# Reading the interface of a DUF538 minibinder

The target is a DUF538 domain-containing protein from seed plants. Its binding site is a patch of beta strands and connecting loops, where hydrophobic side chains lie beside threonines and charged residues.

Target sequence: MSSQVSENHRENAEVFTDPAICKQKSLELLEQINMPKGLLPLDDLIEVGRNHQTGFVWLKQKKAKEHRFKKIGKLVWYDTEVTAFIEDRRMKKLTGVKSKEILIWVTISDISIQDPEFQKITFATPTGISKAFPVSAFEE

The starting design is a helical minibinder of 67 residues: QTESERLMEEIKRLLREIGEDFSPSEQKVRELVLLIDDDMPDEERKALLRKIIRGLREVIRRRRAQQ

The two are predicted to dock like this:
């Protein structure tokens, strides 16, 4: 197989692999798009990338992680790689994130703050089912 | 056992019967469980649980009719 350079969103991306820098960059990313810093509680990051032209981001961690947001009583699963296209107050085409509901994991494909006045963050599924939660549940 | 608890147990039973293998046309019914909230009013919660149960039962009926 030839080593053909792919024209994917990673090719011209800013990439970090030092764990302390990766954590810092993940928090900066959330702050820059006006998202709560606890939204991505990924503690063992090994790579963070961001394509500023396309908005594509990826966050790799050593192991998949489950995190309980105690204020809302929800268990959220984060895969070893989380990817999204980011905009101000939105993560679109999100991958690697699922919410635990009863006996099943529900894929979350979009996270947005639609009206910051109300302090609500909305999680949406691929079929358009959505639910809003207080932003404060996702602040460290 | 409350009515809400009975409805929740029925949802669990139906999900176990269906398994993980939801087709694309079945995904919306599966995803409705995201809407379940412990803080919602009891009557609203029960109405939602009954809606989910009807949807899950319809998934099972359609699968059996196709066998």
């Amino acid at each position: 197989m030839s080593s053909q350079v792919s024209e994917n969103h990673r090719e011209n991306a800013e990439v970090f692999t030092d764990p302390a820098i990766c954590k810092q960059k993940s928090l900066e990313l959330l702050e820059q798009i006006n998202m709560p810093k606890g939204l991505l509680p990924l503690d063992d990051l090994i790579e963070v990338g961001r394509n500023h032209q396309t908005g594509f981001v990826w966050l790799k961690q050593k192991k998949a992680k489950e995190h309980r947001f105690k204020k809302i009583g929800k268990l959220v699963w984060y895969d070893t790689e989380v990817t999204a296209f980011i905009e101000d107050r939105r993560m679109k085409k999100l991958t690697g994130v699922k919410s635990k509901e009863i006996l099943i994991w529900v894929t979350i494909s979009d996270i947005s703050i639609q009206d910051p006045e109300f302090q609500k963050i909305t999680f949406a599924t691929p079929t358009g089912i959505s639910k809003a939660f207080p932003v404060s549940a996702f602040e460290e | 056992q409350t009515e809400s608890e009975r409805l929740m147990e029925e949802i669990k039973r139906l999900l176990r019967e269906i398994g993980e293998d939801f087709s694309p046309s079945e995904q919306k019914v599966r995803e409705l469980v995201l809407l379940i909230d412990d803080d919602m009013p009891d009557e609203e919660r029960k109405a939602l649980l009954r809606k989910i149960i009807r949807g899950l039962r319809e998934v099972i009926r359609r699968r059996r009719a196709q066998q």

All structures here are computed, and every verdict on binding comes from a prediction about the interface, with nothing measured. Each step makes substitutions in the parent sequence, the best binder so far, and is compared with it.

## The two helices and the target's loops

Step 1. What does L15->I/R16->Y do in helix 1?

Prediction: The pair ranks worse. I15 still rests on target I104, but Y16 does not maintain arginine's contact with target L103. Either that loss or isoleucine's poorer fit in a helix could be responsible.

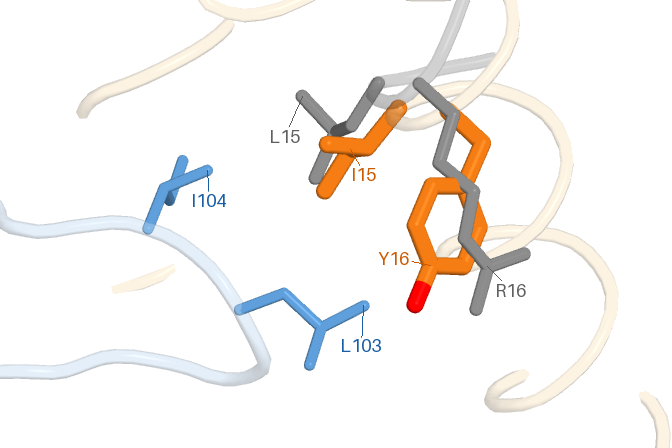
L15->I/R16->Y beside target L103 and I104, with old side chains gray, new ones orange and target residues blue. These views use one predicted model apiece and draw its polar contacts as dashes; only those that persist from model to model count as bonds in the text.

Step 2. How does M8->V/I36->E fare?

Prediction: It is severely damaging. Binder M8 in helix 1 and I36 in a loop originally touch target I102, and the I36 backbone hydrogen-bonds to target K74. The variant cannot be placed reliably; a shorter side chain and a new charge may both suit that greasy spot poorly.

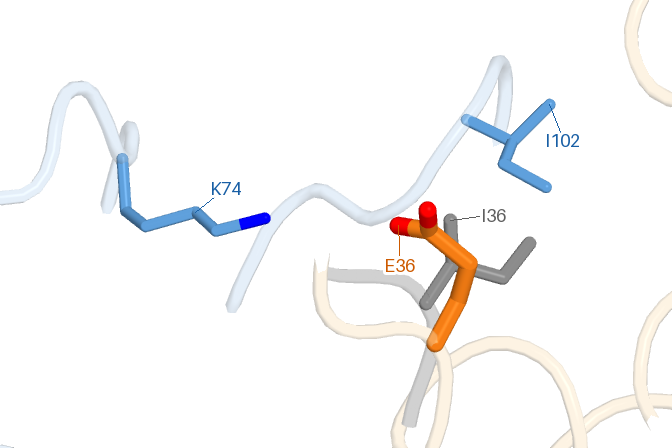
I36->E with target K74 and I102.

Step 3. What about R16->H/E31->R?

Prediction: This ranks far worse, with no dependable binding geometry. In the parent, R16 touches target L103, while E31 on helix 2 hydrogen-bonds to target T125, T127 and the T127 backbone. Arginine probably cannot replace glutamate as an acceptor there.

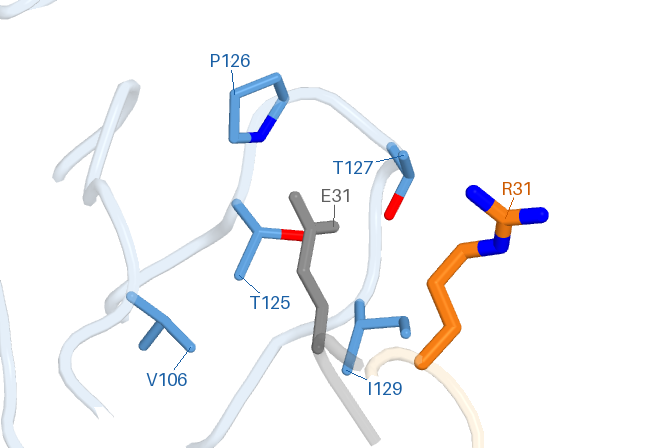
E31->R with target V106, T125, P126, T127 and I129.

Step 4. How does helix 1 respond to M8->L/K12->W?

Prediction: The design ranks much worse. M8 and K12 both lie against target I102, with K12 also reaching target L103; where their replacements sit is uncertain. Tryptophan's bulk or the lost charge might matter, though the leucine cannot be excluded.

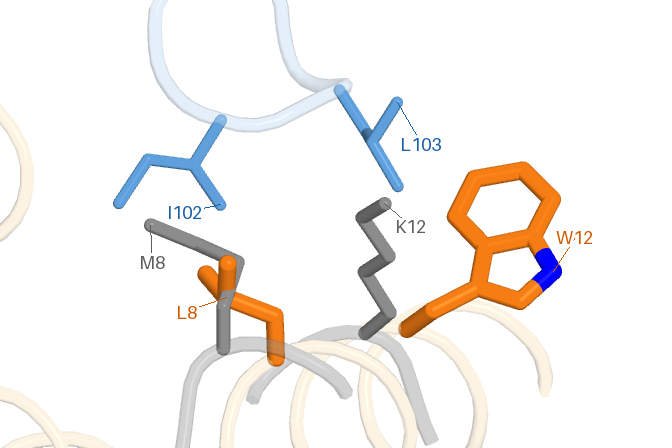
M8->L/K12->W with target I102 and L103.

Step 5. What follows from L32->M in helix 2?

Prediction: It is strongly advantageous, and the variant becomes the parent sequence. Methionine touches target I129, as leucine does. Binder L34 now reaches that residue too, while the I36 backbone loses its bond to target K74. The flexible, unbranched side chain may let the helix settle differently, but the contacts hardly explain so large a gain.

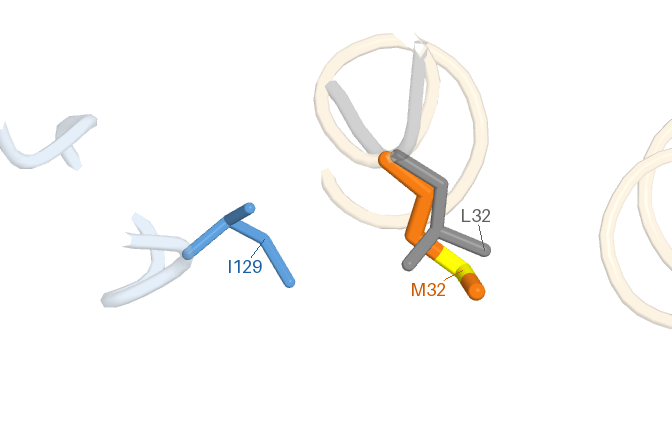
L32->M beside target I129.

Step 6. What does the charge reversal K12->E do?

Prediction: It ranks far worse. E12 keeps lysine's contacts with target I102 and L103, so packing offers no explanation. Electrostatics might, since this target loop adjoins the acidic E101.

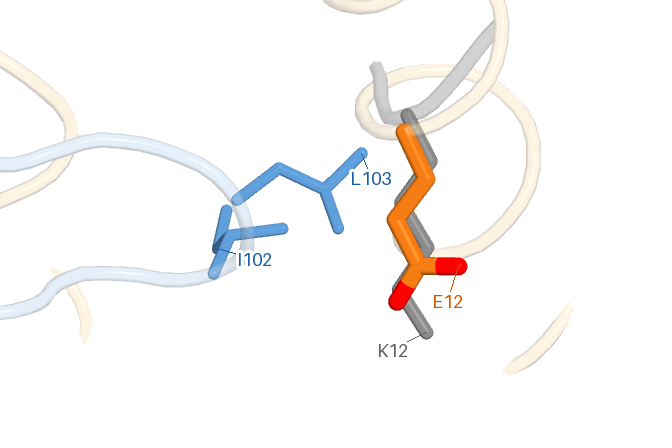
K12->E with target I102 and L103.

## Helix 2 and its loop against the strands

Step 7. How does R30->W/E31->L compare?

Prediction: The pair is heavily damaging, leaving the binder's position unresolved. Parent R30 lies on target I104 and hydrogen-bonds to the backbone of target W105, while E31 engages the threonines. Two hydrophobic replacements are unlikely to reproduce those polar bonds.

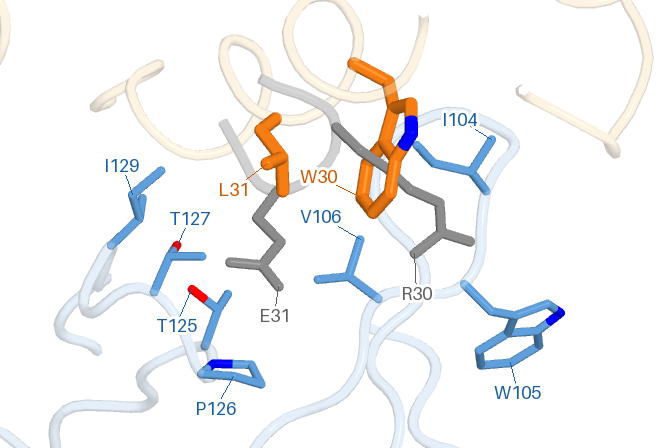
R30->W/E31->L with target I104, W105, T125 and T127.

Step 8. And K28->M/L34->H?

Prediction: This also ranks far worse, and no trustworthy complex emerges. In the parent, K28 touches target T127 and I129, and L34 spans target E101, I129, S130 and K131. A polar ring may replace leucine poorly, although neither substitution is tested alone.

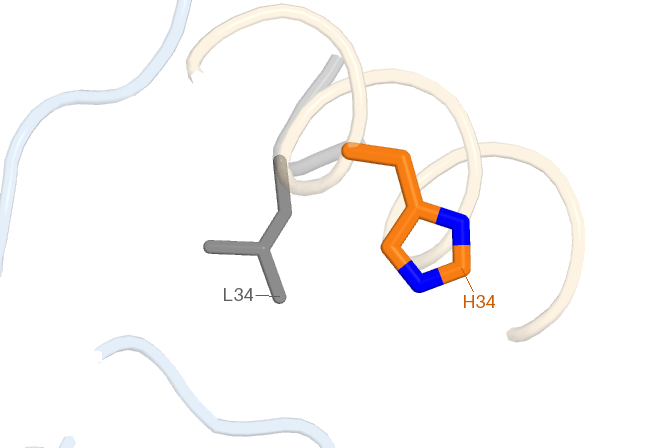
L34->H, with the parent binder overlaid on the new pose.

Step 9. What happens with I36->W in the loop?

Prediction: This single substitution is highly damaging. I36 only grazes target K74 and I102, yet with tryptophan the model finds no convincing arrangement. The loop may lack room for a large ring.

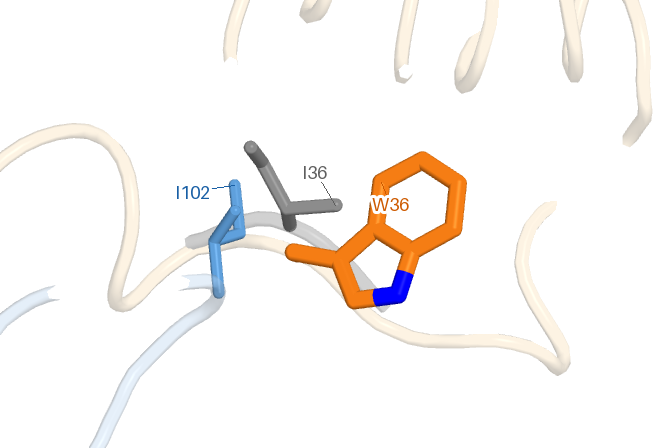
I36->W beside target I102.

Step 10. Where does E31->T/V33->N rank?

Prediction: It ranks far worse, and its placement is unreliable. Threonine is probably too short for glutamate's hydrogen bonds, while asparagine puts a polar amide where V33 meets target E101, I102 and I104.

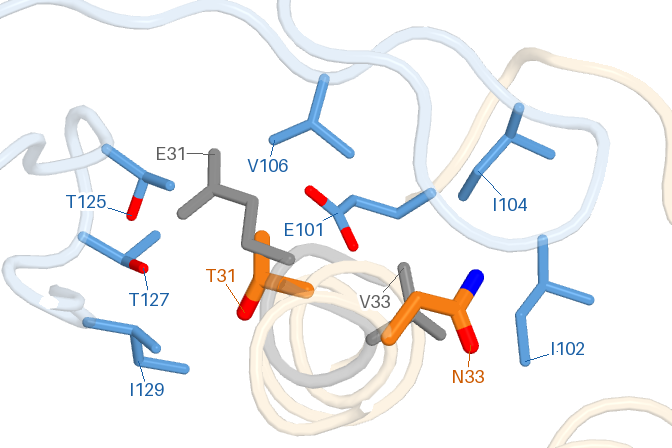
E31->T/V33->N with target E101, I102, I104, T125 and T127.

Step 11. What does E31->L do alone?

Prediction: It is severely damaging by itself, again without a credible docking. E31 contacts target V106 and I129, which might suit leucine, but leucine cannot hydrogen-bond to target T125 or T127. That points to the carboxylate as the important feature.

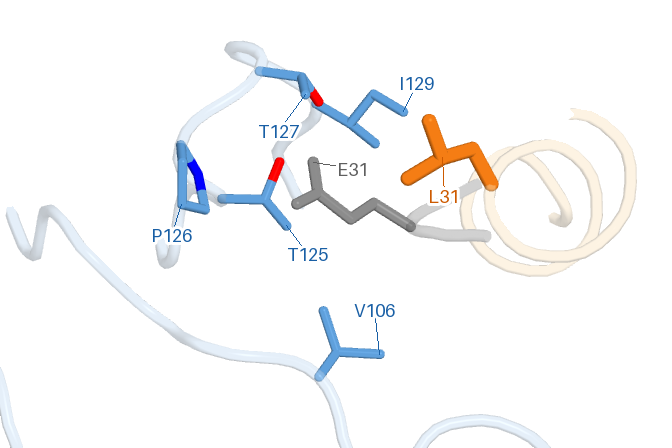
E31->L with target V106, T125, T127 and I129.

Step 12. How does R30->A/V33->L fare?

Prediction: The pair ranks better and joins M32 in the parent sequence. A30 gives up arginine's bond to the target W105 backbone and only brushes target I104 and V106. L33 keeps valine's contacts with target E101 and I104 but leaves I102.

Elsewhere, binder L15 gains target L103 and binder F22 gains target I104, while M32 loosens from target I129 and L34 from target E101. Better hydrophobic packing around target I104 may outweigh the losses, though the credit cannot be divided between the substitutions.

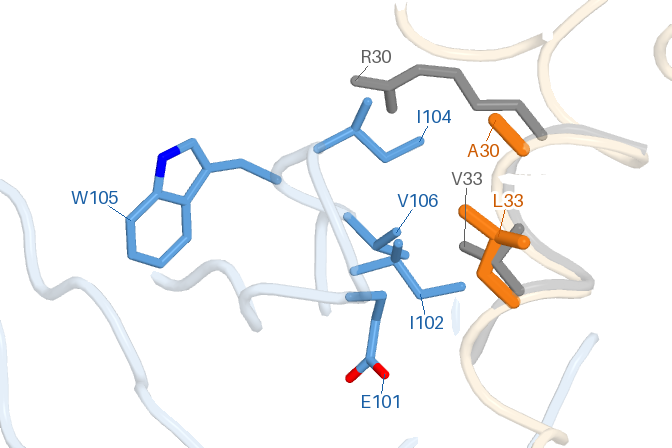
R30->A/V33->L with target E101, I102, I104, W105 and V106.

Step 13. What does E31->V do in this parent?

Prediction: It ranks much worse. Valine touches target T125 and I129 but makes none of glutamate's hydrogen bonds. Binder K28 loses its contacts and D37 its salt bridge to target K131. Gains at binder L33, L34 and I36 apparently cannot compensate.

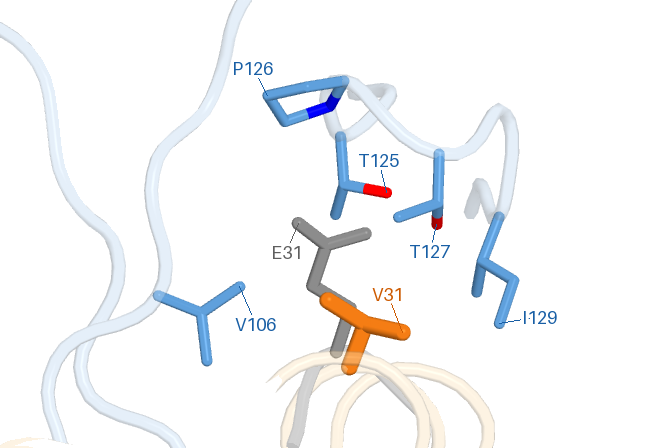
E31->V with target V106, T125, T127 and I129.

Step 14. What comes of A30->I/L34->Y?

Prediction: The combination is strongly damaging. I30 meets target I104. Y34 keeps leucine's partners, target I129 and K131, adds others including I108, F123 and F133, and forms a backbone hydrogen bond with K131. However, binder E31 slips off target I129 and L33 off target E101. The added bulk may displace its neighbors, so wider contact need not mean a better fit.

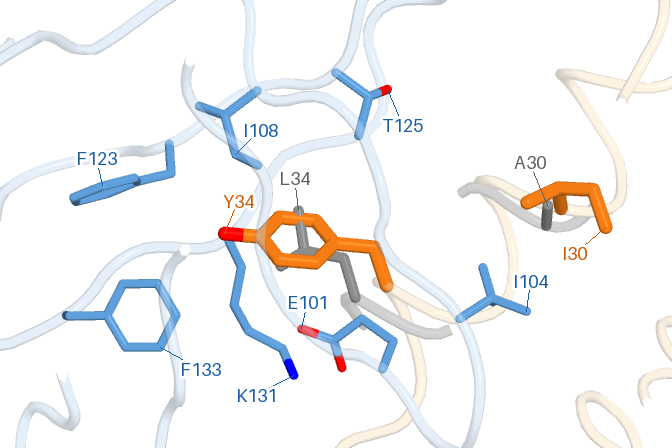
A30->I/L34->Y with target I104, I108, F123, K131 and F133.

Step 15. What about E31->Q/L33->R?

Prediction: It ranks far worse, with no well-defined complex. Glutamine keeps glutamate's reach toward target T125 and T127 but lacks its charge. Arginine introduces a charge where leucine covers target I104 and E101. Either could be at fault.

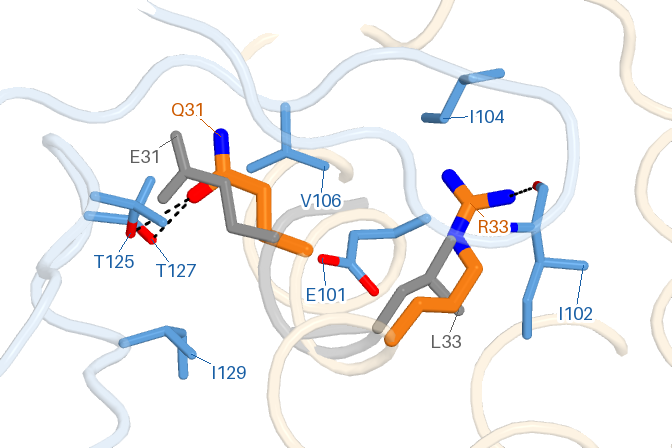
E31->Q/L33->R with target E101, I104, T125 and T127.

## Around target I129

Step 16. How does K28->R compare?

Prediction: It is tolerated, ranking about level, and the parent keeps lysine. R28 holds target I129 but loses T127, while binder M32 regains target I129. The two long, positive side chains seem interchangeable here.

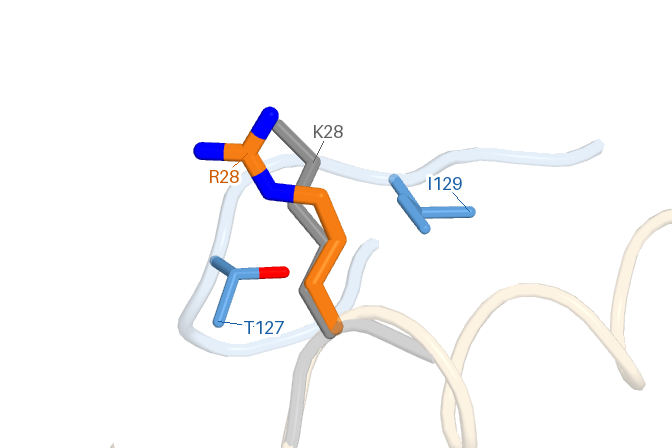
K28->R with target T127 and I129.

Step 17. What is the effect of M32->L/L35->W?

Prediction: The design ranks worse. Either residue at position 32 only skims target I129. W35 keeps leucine's contact with that residue and adds a hydrogen bond to the target S130 backbone, while binder I36 gains contacts too. These gains do not explain the drop; undoing step 5 may, but tryptophan could contribute.

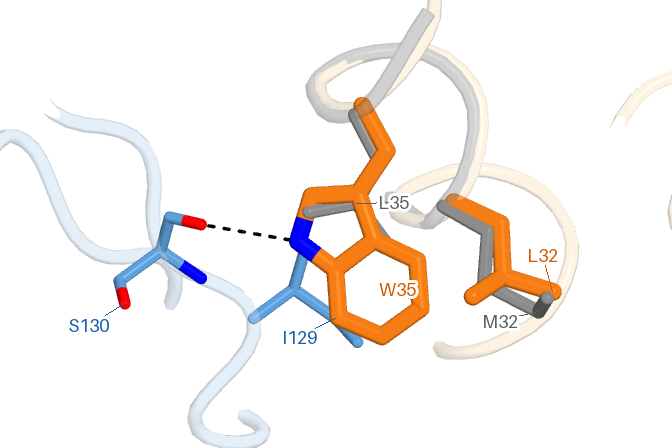
M32->L/L35->W with target I129 and S130.

## Around target L103 and I104

Step 18. What does R16->S do in helix 1?

Prediction: The ranking is essentially unchanged, and the parent stays. Both side chains make only glancing contact with target L103, so arginine appears to contribute little in this parent.

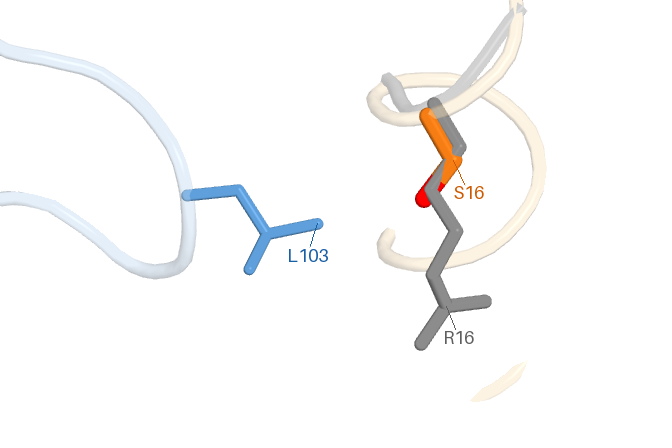
R16->S beside target L103.

Step 19. How does L15->I/A30->I fare?

Prediction: The pair is damaging. I15 preserves leucine's contacts with target I102, L103 and I104, and I30 engages target I104 more fully than alanine. Isoleucine branches close to the backbone, which may suit these helices poorly. That fits steps 1 and 14, although neither substitution is ever isolated.

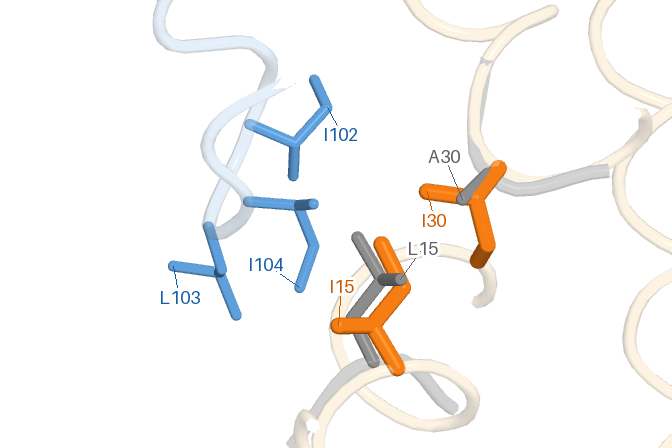
L15->I/A30->I with target I102, L103 and I104.

## The whole interface

The best design carries L32->M/R30->A/V33->L and ranks far better than the start, with a confidently predicted interface.

Final sequence: QTESERLMEEIKRLLREIGEDFSPSEQKVAEMLLLIDDDMPDEERKALLRKIIRGLREVIRRRRAQQ

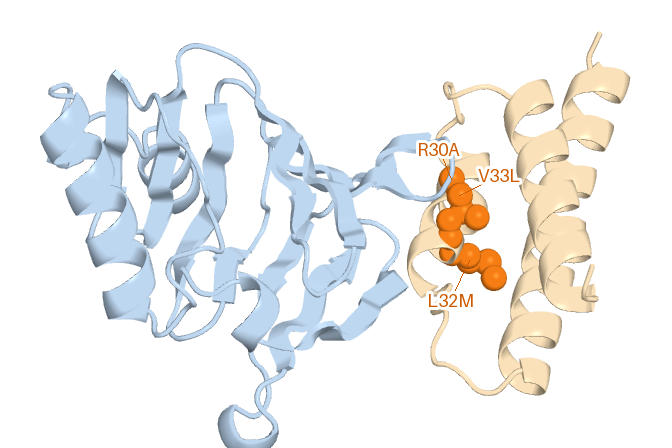
The final complex, with the target pale blue, the binder pale orange and side chains that differ from the start as orange spheres.

The predictions most consistently favor glutamate at binder position 31, hydrogen-bonded to target T125 and T127. Around it they favor moderately sized hydrophobic residues: binder M8, L15, F22 and L33 over target I102 to I104, and binder L34 and L35 on target I129. Methionine is preferred at position 32, as is alanine at 30 when paired with leucine at 33. Binder K12 is worth keeping, and D37 supplies a modelled salt bridge to target K131. Position 28 accepts lysine or arginine, and 16 accepts serine.

The predictions argue against replacing binder E31, making position 12 acidic or putting tryptophan at 36. Less certainly, because the evidence comes from pairs, they also disfavor polar residues at 33, rings at 34 and isoleucine at 15 or 30.